Mutational analysis of a minibinder against a ubiquitin-like domain-containing protein

The target was a ubiquitin-like domain-containing protein from Eumetazoa.

Target sequence: MADEDAEDSTEFEGLSHSEAMSIFRKELSKVMQDPLLVGLPSEPTVEEITAQLALEHGLAIMVNVRQQDKMATILPVVVVQDATVLDLKKAIQRHITLKQTREGGATYISWKYVWRTFWLMFEGQKLSDDHKSLKEYGISSRDEVTFAKRLKRK

Starting binder sequence: MSKKEIKIEALEEVKENDELVVALLKLRLEIRYGNVEIDDETIEKFRKGEKSVIKDGKEIPNDKSVRRMGKLLDFLEKEAKKLEKEL

Structure prediction before any mutation:
């Protein structure tokens, strides 16, 4: 194809905004169909792509979060290298919310209730200090974190 | 919705799509060529028509999708800015 000298000045002249957006979305769809990107969801968010890039650059870690559901679902949650426990909690919330949206769920989740009811756990340790980094708990990439119900105190 | 709100939304849409495209194309290039980090400067060079760049001792050729998607986003930004002149 000899289109390398076809500069952009005339290619899109006369197009409405809507027409240009349609062409843009078609081009984006072609990129998304590239087999190299098969690991991404069909309509990835900027956050998901940026997280994957951060993983490739060594600027992020992936924490495998095991849910307390009957299927023991594993959530591959990405956080920055210096993430705190609070950062992980927020990333879990975003991950689960996005997953529900994609699966057509409409279940209301009170994250206030969740975090008051459950500890995040790593190798028997309660992740009790929201402001401590995951590194301070010894958590590295691909480590598994679980939920454990808090024991009431009298 | 007012013309000002329509312009703001259009420019925000362009910015969001630019962020998405840049991230996506960086990721594809990094997977394709392996053991390289594609930064914003490289994307800009490709958008301006540079034939290739050297990264980590590898020659990375320009990706036609980078240039074409950039041209579309530039056009969309210009069209969104025209809304201000019509106000």
């Amino acid at each position: 194809m000899a289109d390398e000298d076809a500069e952009d000045s005339t290619e899109f002249e006369g197009l409405s905004h809507s027409e240009a957006m349609s062409i843009f979305r078609k081009e984006l769809s072609k990129v998304m169909q590239d087999p190299l990107l098969v690991g991404l969801p069909s309509e990835p968010t900027v956050e998901e792509i940026t997280a994957q890039l951060a993983l490739e650059h060594g600027l992020a870690i992936m924490v495998n979060v095991r849910q307390q559901d009957k299927m023991a679902t594993i959530l591959p949650v990405v956080v920055v290298q210096d993430a705190t426990v609070l950062d992980l909690k927020k990333a879990i919330q975003r991950h689960i919310t996005l997953k529900q949206t994609r699966e057509g769920g409409a279940t209301y989740i009170s994250w206030k209730y969740v975090w008051r009811t459950f500890w995040l756990m790593f190798e028997g340790q309660k992740l009790s200090d929201d402001h401590k980094s995951l590194k301070e708990y010894g958590i590295s990439s691909r480590d598994e974190v679980t939920f454990a119900k808090r024991l009431k105190r009298k | 919705m007012s013309k000002k709100e329509i312009k703001i939304e259009a420019l925000e849409e362009v910015k969001e799509n630019d962020e998405l495209v840049v991230a996506l194309l960086k990721l594809r290039l990094e997977i394709r060529y392996g053991n390289v980090e594609i930064d914003d400067e490289t994307i800009e060079k490709f958008r301006k028509g540079e034939k290739s760049v050297i990264k980590d001792g590898k020659e990375i050729p320009n990706d036609k999708s980078v240039r074409r998607m950039g041209k579309l986003l530039d056009f969309l930004e210009k069209e969104a800015k025209k809304l201000e002149k019509e106000l």

All structures and binding changes reported here are computational predictions, not experimental observations.

1. In essence, Ala23Leu left predicted binding as it was. In the binder's first helix, alanine had touched target Ile49, and leucine also reached Val46 and Leu53. Binder Leu27, however, lost contact with target Leu40, which may have offset the added hydrophobic packing. The starting design remained the incumbent.

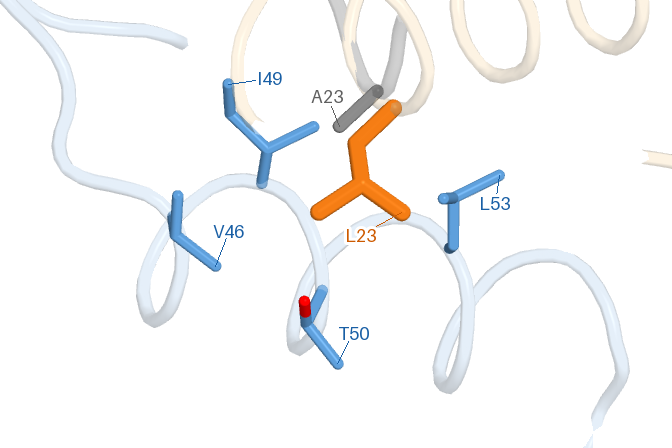
Ala23Leu beside target Val46, Ile49, Thr50 and Leu53, with the old side chain gray, the new one orange and target residues blue. Only one of the repeated predictions is pictured each time, with dashes for its possible hydrogen bonds; some don't hold up in repeat predictions, and the text doesn't count them.

2. For Leu24Gln/Glu37Ile/Leu72Gln/Glu79Met, predicted binding deteriorated sharply, and the variant was discarded. No reliable pose was obtained. Binder Leu24 had lain against target Val31, Met32, Leu37 and Ile49, while Leu72, in the third helix, had met Phe12, Ile23 and Phe24. Polar amides plausibly suited neither hydrophobic site, although no mutation was isolated.

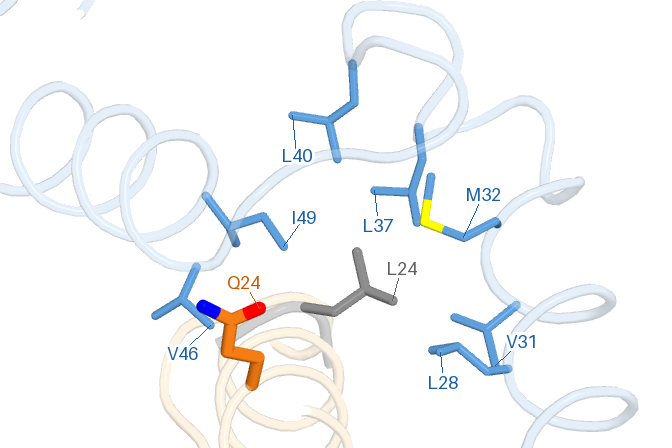
Leu24Gln, laid onto the earlier pose, among target Leu28, Val31, Met32, Leu37, Leu40, Val46 and Ile49.

3. With Asn17Arg/Leu20Phe/Arg28Phe/Arg32Trp, the modelled complex seemed more loosely bound, so the incumbent stood. Along the binder's first helix, Phe20 gained contact with target Leu28 and Pro44, but Arg17 brought positive charge close to target Arg25. The aromatic residues at 28 and 32 also gave up salt bridges to target Asp34. These electrostatic costs may have outweighed the extra packing.

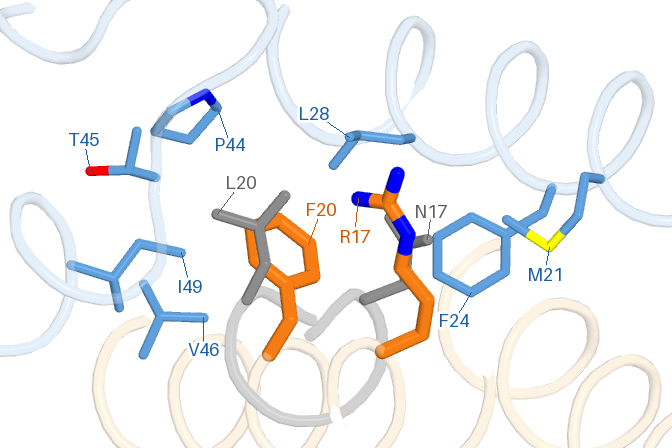
Leu20Phe and Asn17Arg near target Met21, Phe24, Leu28, Pro44, Val46 and Ile49.

4. The computed consequence of Val14Ile/Arg28Pro/Ile31Pro/Glu79Val was a large loss of binding, and the variant was rejected. The pose shifted, and binder positions 28 and 32 lost their salt bridges to target Asp34. Proline lacks the backbone hydrogen that a helix needs, so the two prolines probably disturbed the first helix. New contacts from binder Ile14 to target His17, and from Val79 to Phe12 and Ala20, did not compensate.

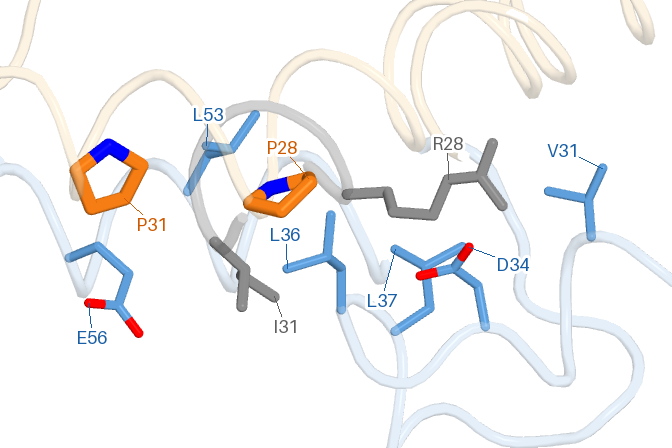
Arg28Pro and Ile31Pro beside target Asp34, Leu36, Leu37, Leu53 and Glu56.

5. With Ile31Arg, predicted binding came out stronger, and this variant became the incumbent. Isoleucine, late in the binder's first helix, had simply rested on Leu36 in a target loop. Arginine kept that contact, hydrogen-bonded to the Leu36 backbone and formed a salt bridge with target Glu56. Its long aliphatic stem and charged tip apparently suited a site where hydrophobic and polar groups adjoin, despite some contacts lost elsewhere.

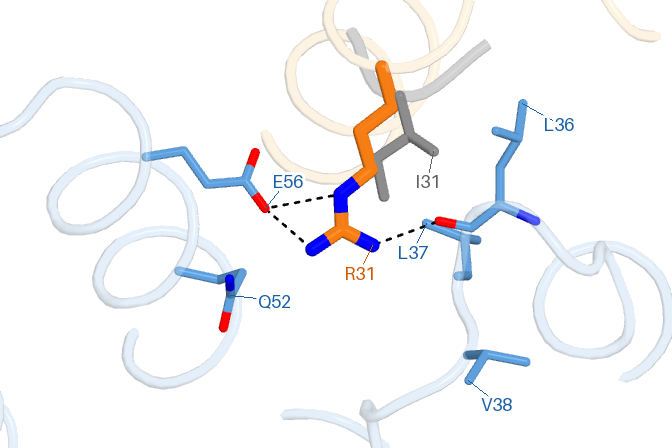
Ile31Arg with target Leu36, Leu37, Val38, Gln52 and Glu56.

6. As a result of Arg32Lys, predicted affinity was neither gained nor lost, and the mutation was not kept. Lysine at this neighbouring binder position still lay against target Leu36 but made no salt bridge to Asp34. That bridge therefore seemed dispensable, perhaps because binder Arg28 also paired with Asp34.

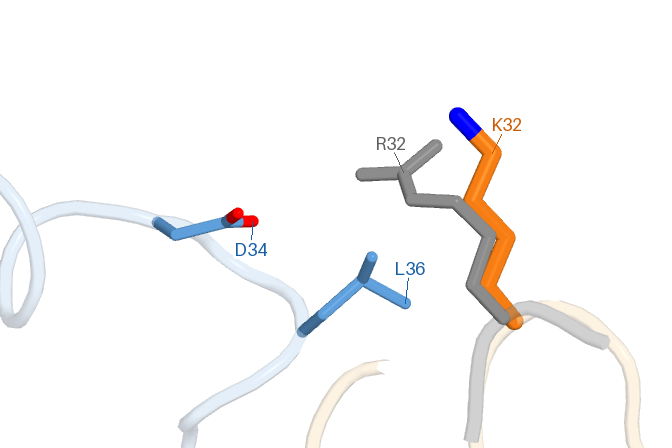
Arg32Lys next to target Asp34 and Leu36.

7. Leu72Ile essentially left computed binding where it stood, and the incumbent was retained. Both isomers reached from the binder's third helix to target Phe12, Ala20, Ile23 and Phe24. This hydrophobic patch appeared indifferent to where the side chain branched.

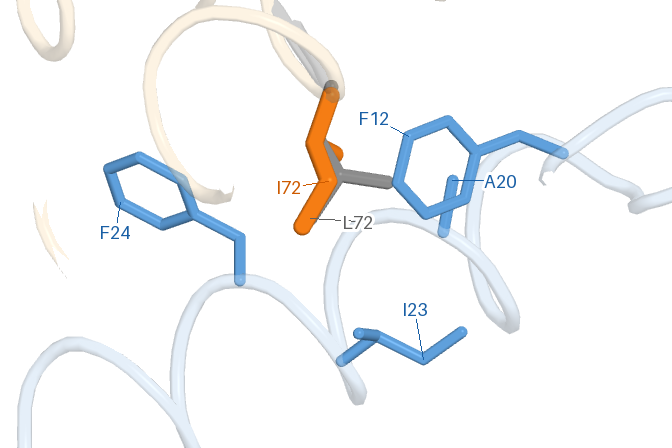
Leu72Ile against target Phe12, Ala20, Ile23 and Phe24.

8. For Glu19Lys/Arg28Lys/Val66Ile/Met69Ile, predicted binding persisted unchanged, and nothing was carried forward. In the binder's first helix, Lys19 still touched target Val46 and Lys28 preserved the Asp34 salt bridge. In the third, Ile69 matched methionine's contacts with target Phe24, Glu27 and Leu28, while Ile66 made no stable contact. Conserving charge at 28 and hydrophobicity at 69 seemed sufficient.

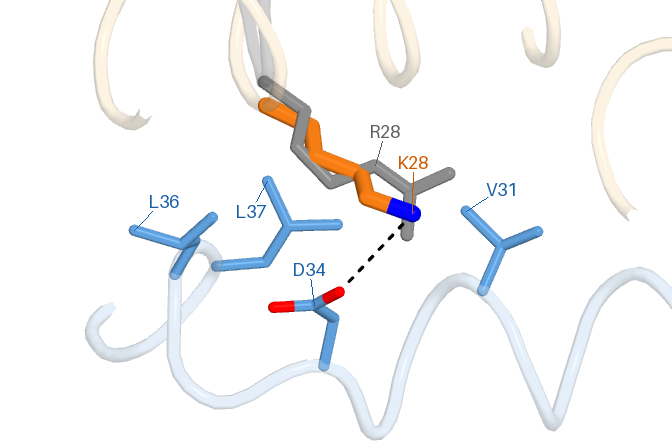
Arg28Lys with target Val31, Asp34, Leu36 and Leu37.

9. With Arg32Lys/Ile54Glu/Phe75Lys/Glu79Ala, the modelled complex seemed just as tightly bound, and the incumbent stayed. Binder Phe75, in the third helix, had covered target Phe12, Leu15 and Ala20, whereas lysine retained only Phe12. Positions 54 and 79 stayed clear of the target. The pose shifted, and new contacts from binder Ala10 and Glu13 to target His17 may have made up for the missing ring.

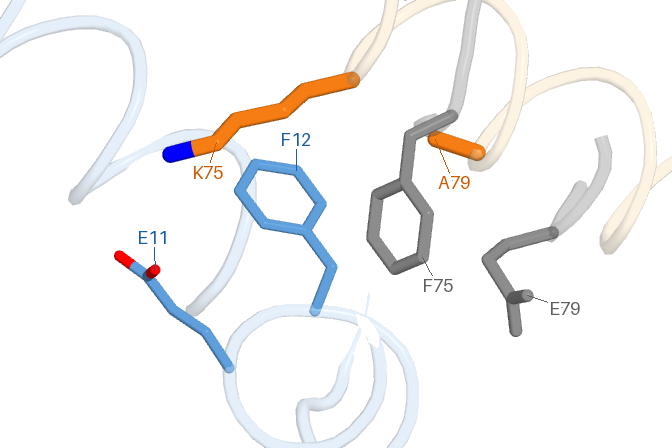
Phe75Lys and Glu79Ala near target Glu11 and Phe12, with the old binder laid onto the new pose.

10. The computed effect of Glu13Lys on complex formation was negligible, and it was not adopted. Glutamate, early in the binder's first helix, had hydrogen-bonded to target His17 and touched Met21, while lysine made no lasting contact. These interactions apparently contributed little, as is common for exposed polar contacts.

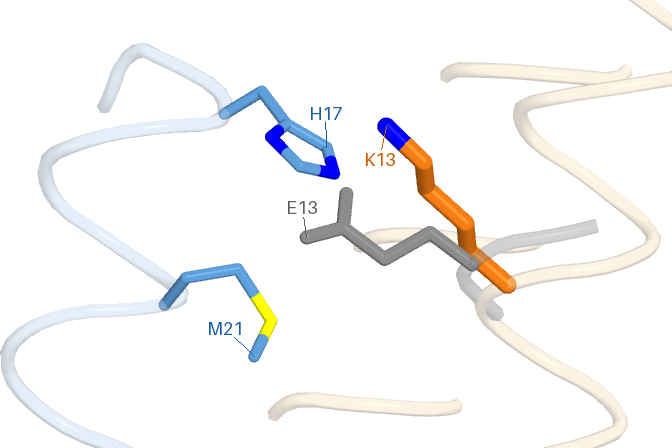
Glu13Lys near target His17 and Met21.

11. With Ala10Met, predicted binding came out about equal to that of the incumbent, which was kept. The longer side chain reached from the binder's first helix to target His17, which alanine had not consistently touched. This peripheral contact presumably buried too little surface to matter.

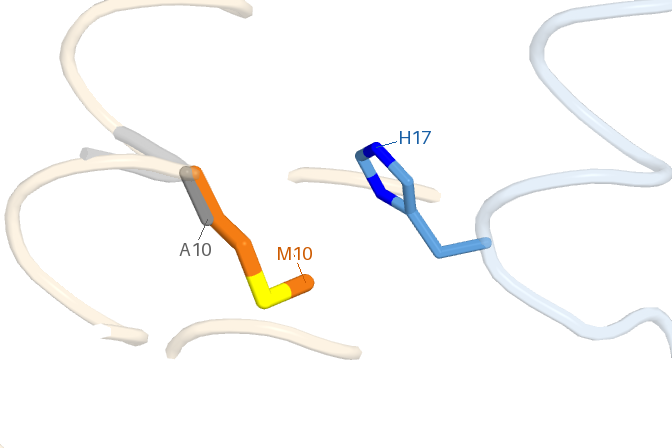
Ala10Met beside target His17.

12. As a result of Glu13Asp/Arg32Glu/Lys51Asp/Leu76Pro, predicted affinity was lost, and the variant was set aside. Binder Asp13 kept the hydrogen bond to target His17, and loop position 51 had scarcely touched the target. Pro76 abandoned leucine's contacts with target His17, Ala20 and Met21 and may have distorted the third helix. Binder Glu32 also replaced a salt-bridge partner of target Asp34 with a like charge. Either of these last two changes could have been responsible.

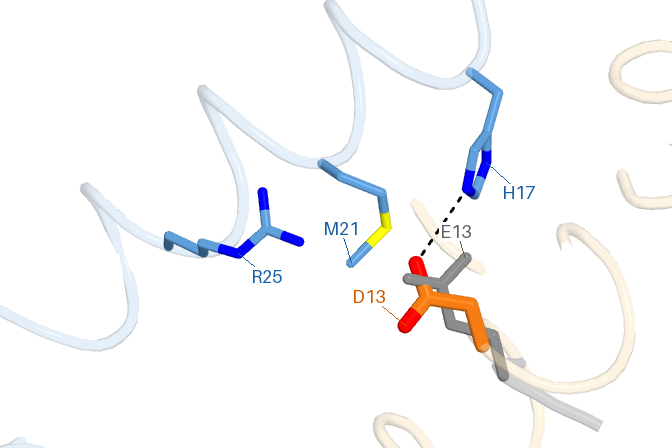
Glu13Asp with target His17, Met21 and Arg25.

13. Taken together, Glu19Lys/Leu72Ile/Leu73Ile/Leu76Met left predicted binding as it was and did not displace the incumbent. In the binder's third helix, Ile72 lost target Ala20 and Ile23, Ile73 stayed on Phe24, and Met76 added Phe24 to leucine's former partners. This face seemed tolerant of exchanges among similarly sized hydrophobic residues.

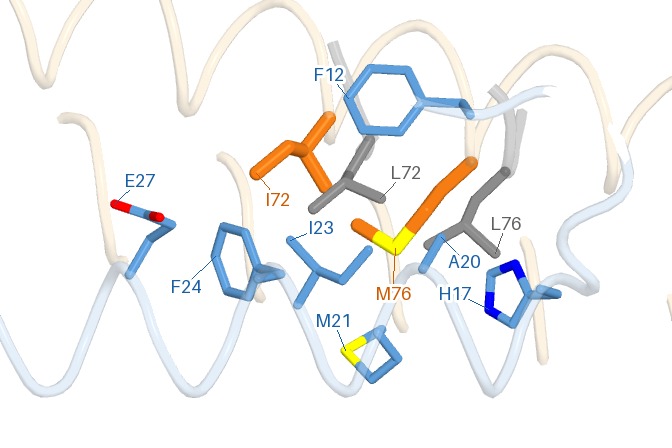
Leu72Ile and Leu76Met among target Phe12, His17, Ala20, Met21, Ile23, Phe24 and Glu27.

14. For Ala23Leu/Glu37Ile/Leu72Ile/Glu79Val, predicted binding improved, and all four mutations passed into the new incumbent. Binder Leu23 again spanned target Val46, Ile49 and Leu53. Loop residue Ile37 met target His57 and third-helix Val79 met Phe12, where the incumbent's glutamates had made no stable contact. The pose shifted, leaving binder Ile72 against target Phe24 and Glu27. Ala23Leu and Leu72Ile had each been neutral alone, so the gain may have come from the new hydrophobic contacts at 37 and 79, or from the combination.

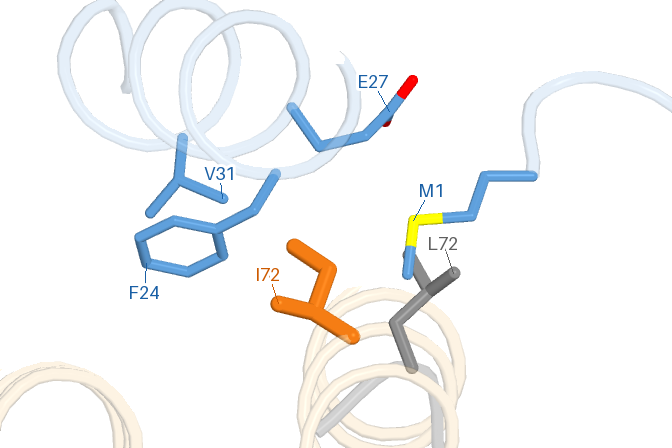
Leu72Ile near target Met1, Phe24, Glu27 and Val31, with the old binder laid onto the new pose.

15. With Glu13Asp/Glu16Leu/Leu23Phe/Leu24Phe, the modelled complex seemed far more loosely bound, and the incumbent held. The variant could not be placed reliably on the target. Binder Leu23 and Leu24 had fitted against target Met32, Leu37, Val46, Ile49 and Leu53, and adjacent aromatic rings may have overfilled this site. Contributions from positions 13 and 16 could not be excluded.

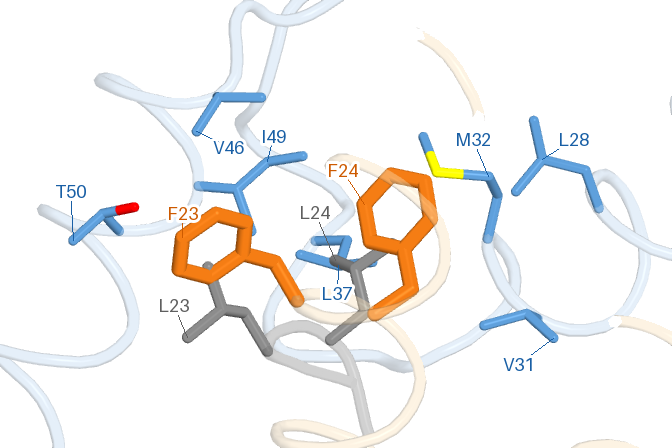
Leu24Phe and Leu23Phe among target Leu28, Val31, Met32, Leu37, Val46, Ile49 and Thr50.

The best design overall was variant 14, which differed from the start by Ala23Leu/Ile31Arg/Glu37Ile/Leu72Ile/Glu79Val. It was predicted to bind far better than the starting design, with a confidently modelled interface.

Final binder sequence: MSKKEIKIEALEEVKENDELVVLLLKLRLERRYGNVIIDDETIEKFRKGEKSVIKDGKEIPNDKSVRRMGKILDFLEKVAKKLEKEL

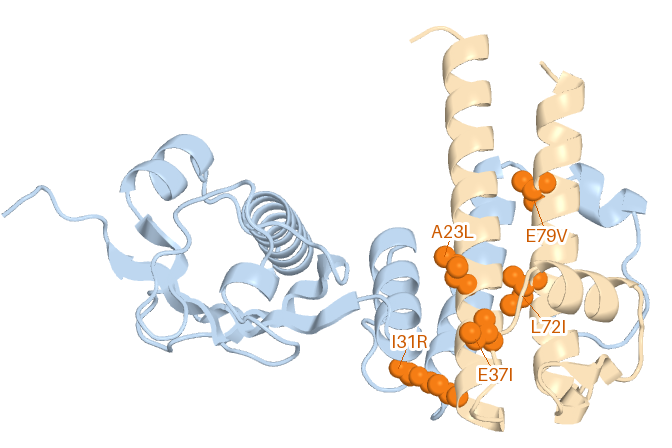
The whole final complex, with the target pale blue, the binder pale orange and side chains that differ from the start as orange spheres.

The predictions favored a binder that covered two hydrophobic regions of this target. Leucines at binder positions 20, 23, 24 and 27 lay against the region around target Leu37, Val46, Ile49 and Leu53. Hydrophobic residues at binder 72, 75, 76 and 79 covered the region around target Phe12 and Phe24, which accepted conservative exchanges and, in one variant, lysine at 75. The only gain traced to a single mutation came from arginine at binder 31, which engaged target Glu56 and the Leu36 backbone. The predictions were also consistent with a need for positive charge at binder 28, opposite target Asp34, and with a benefit from isoleucine at 37, against target His57.

The features to avoid were inferred only from variants with several mutations. They were proline in either contacting helix, glutamine at binder 24 and 72, paired aromatic rings at 23 and 24, and like charges facing target Arg25 or Asp34.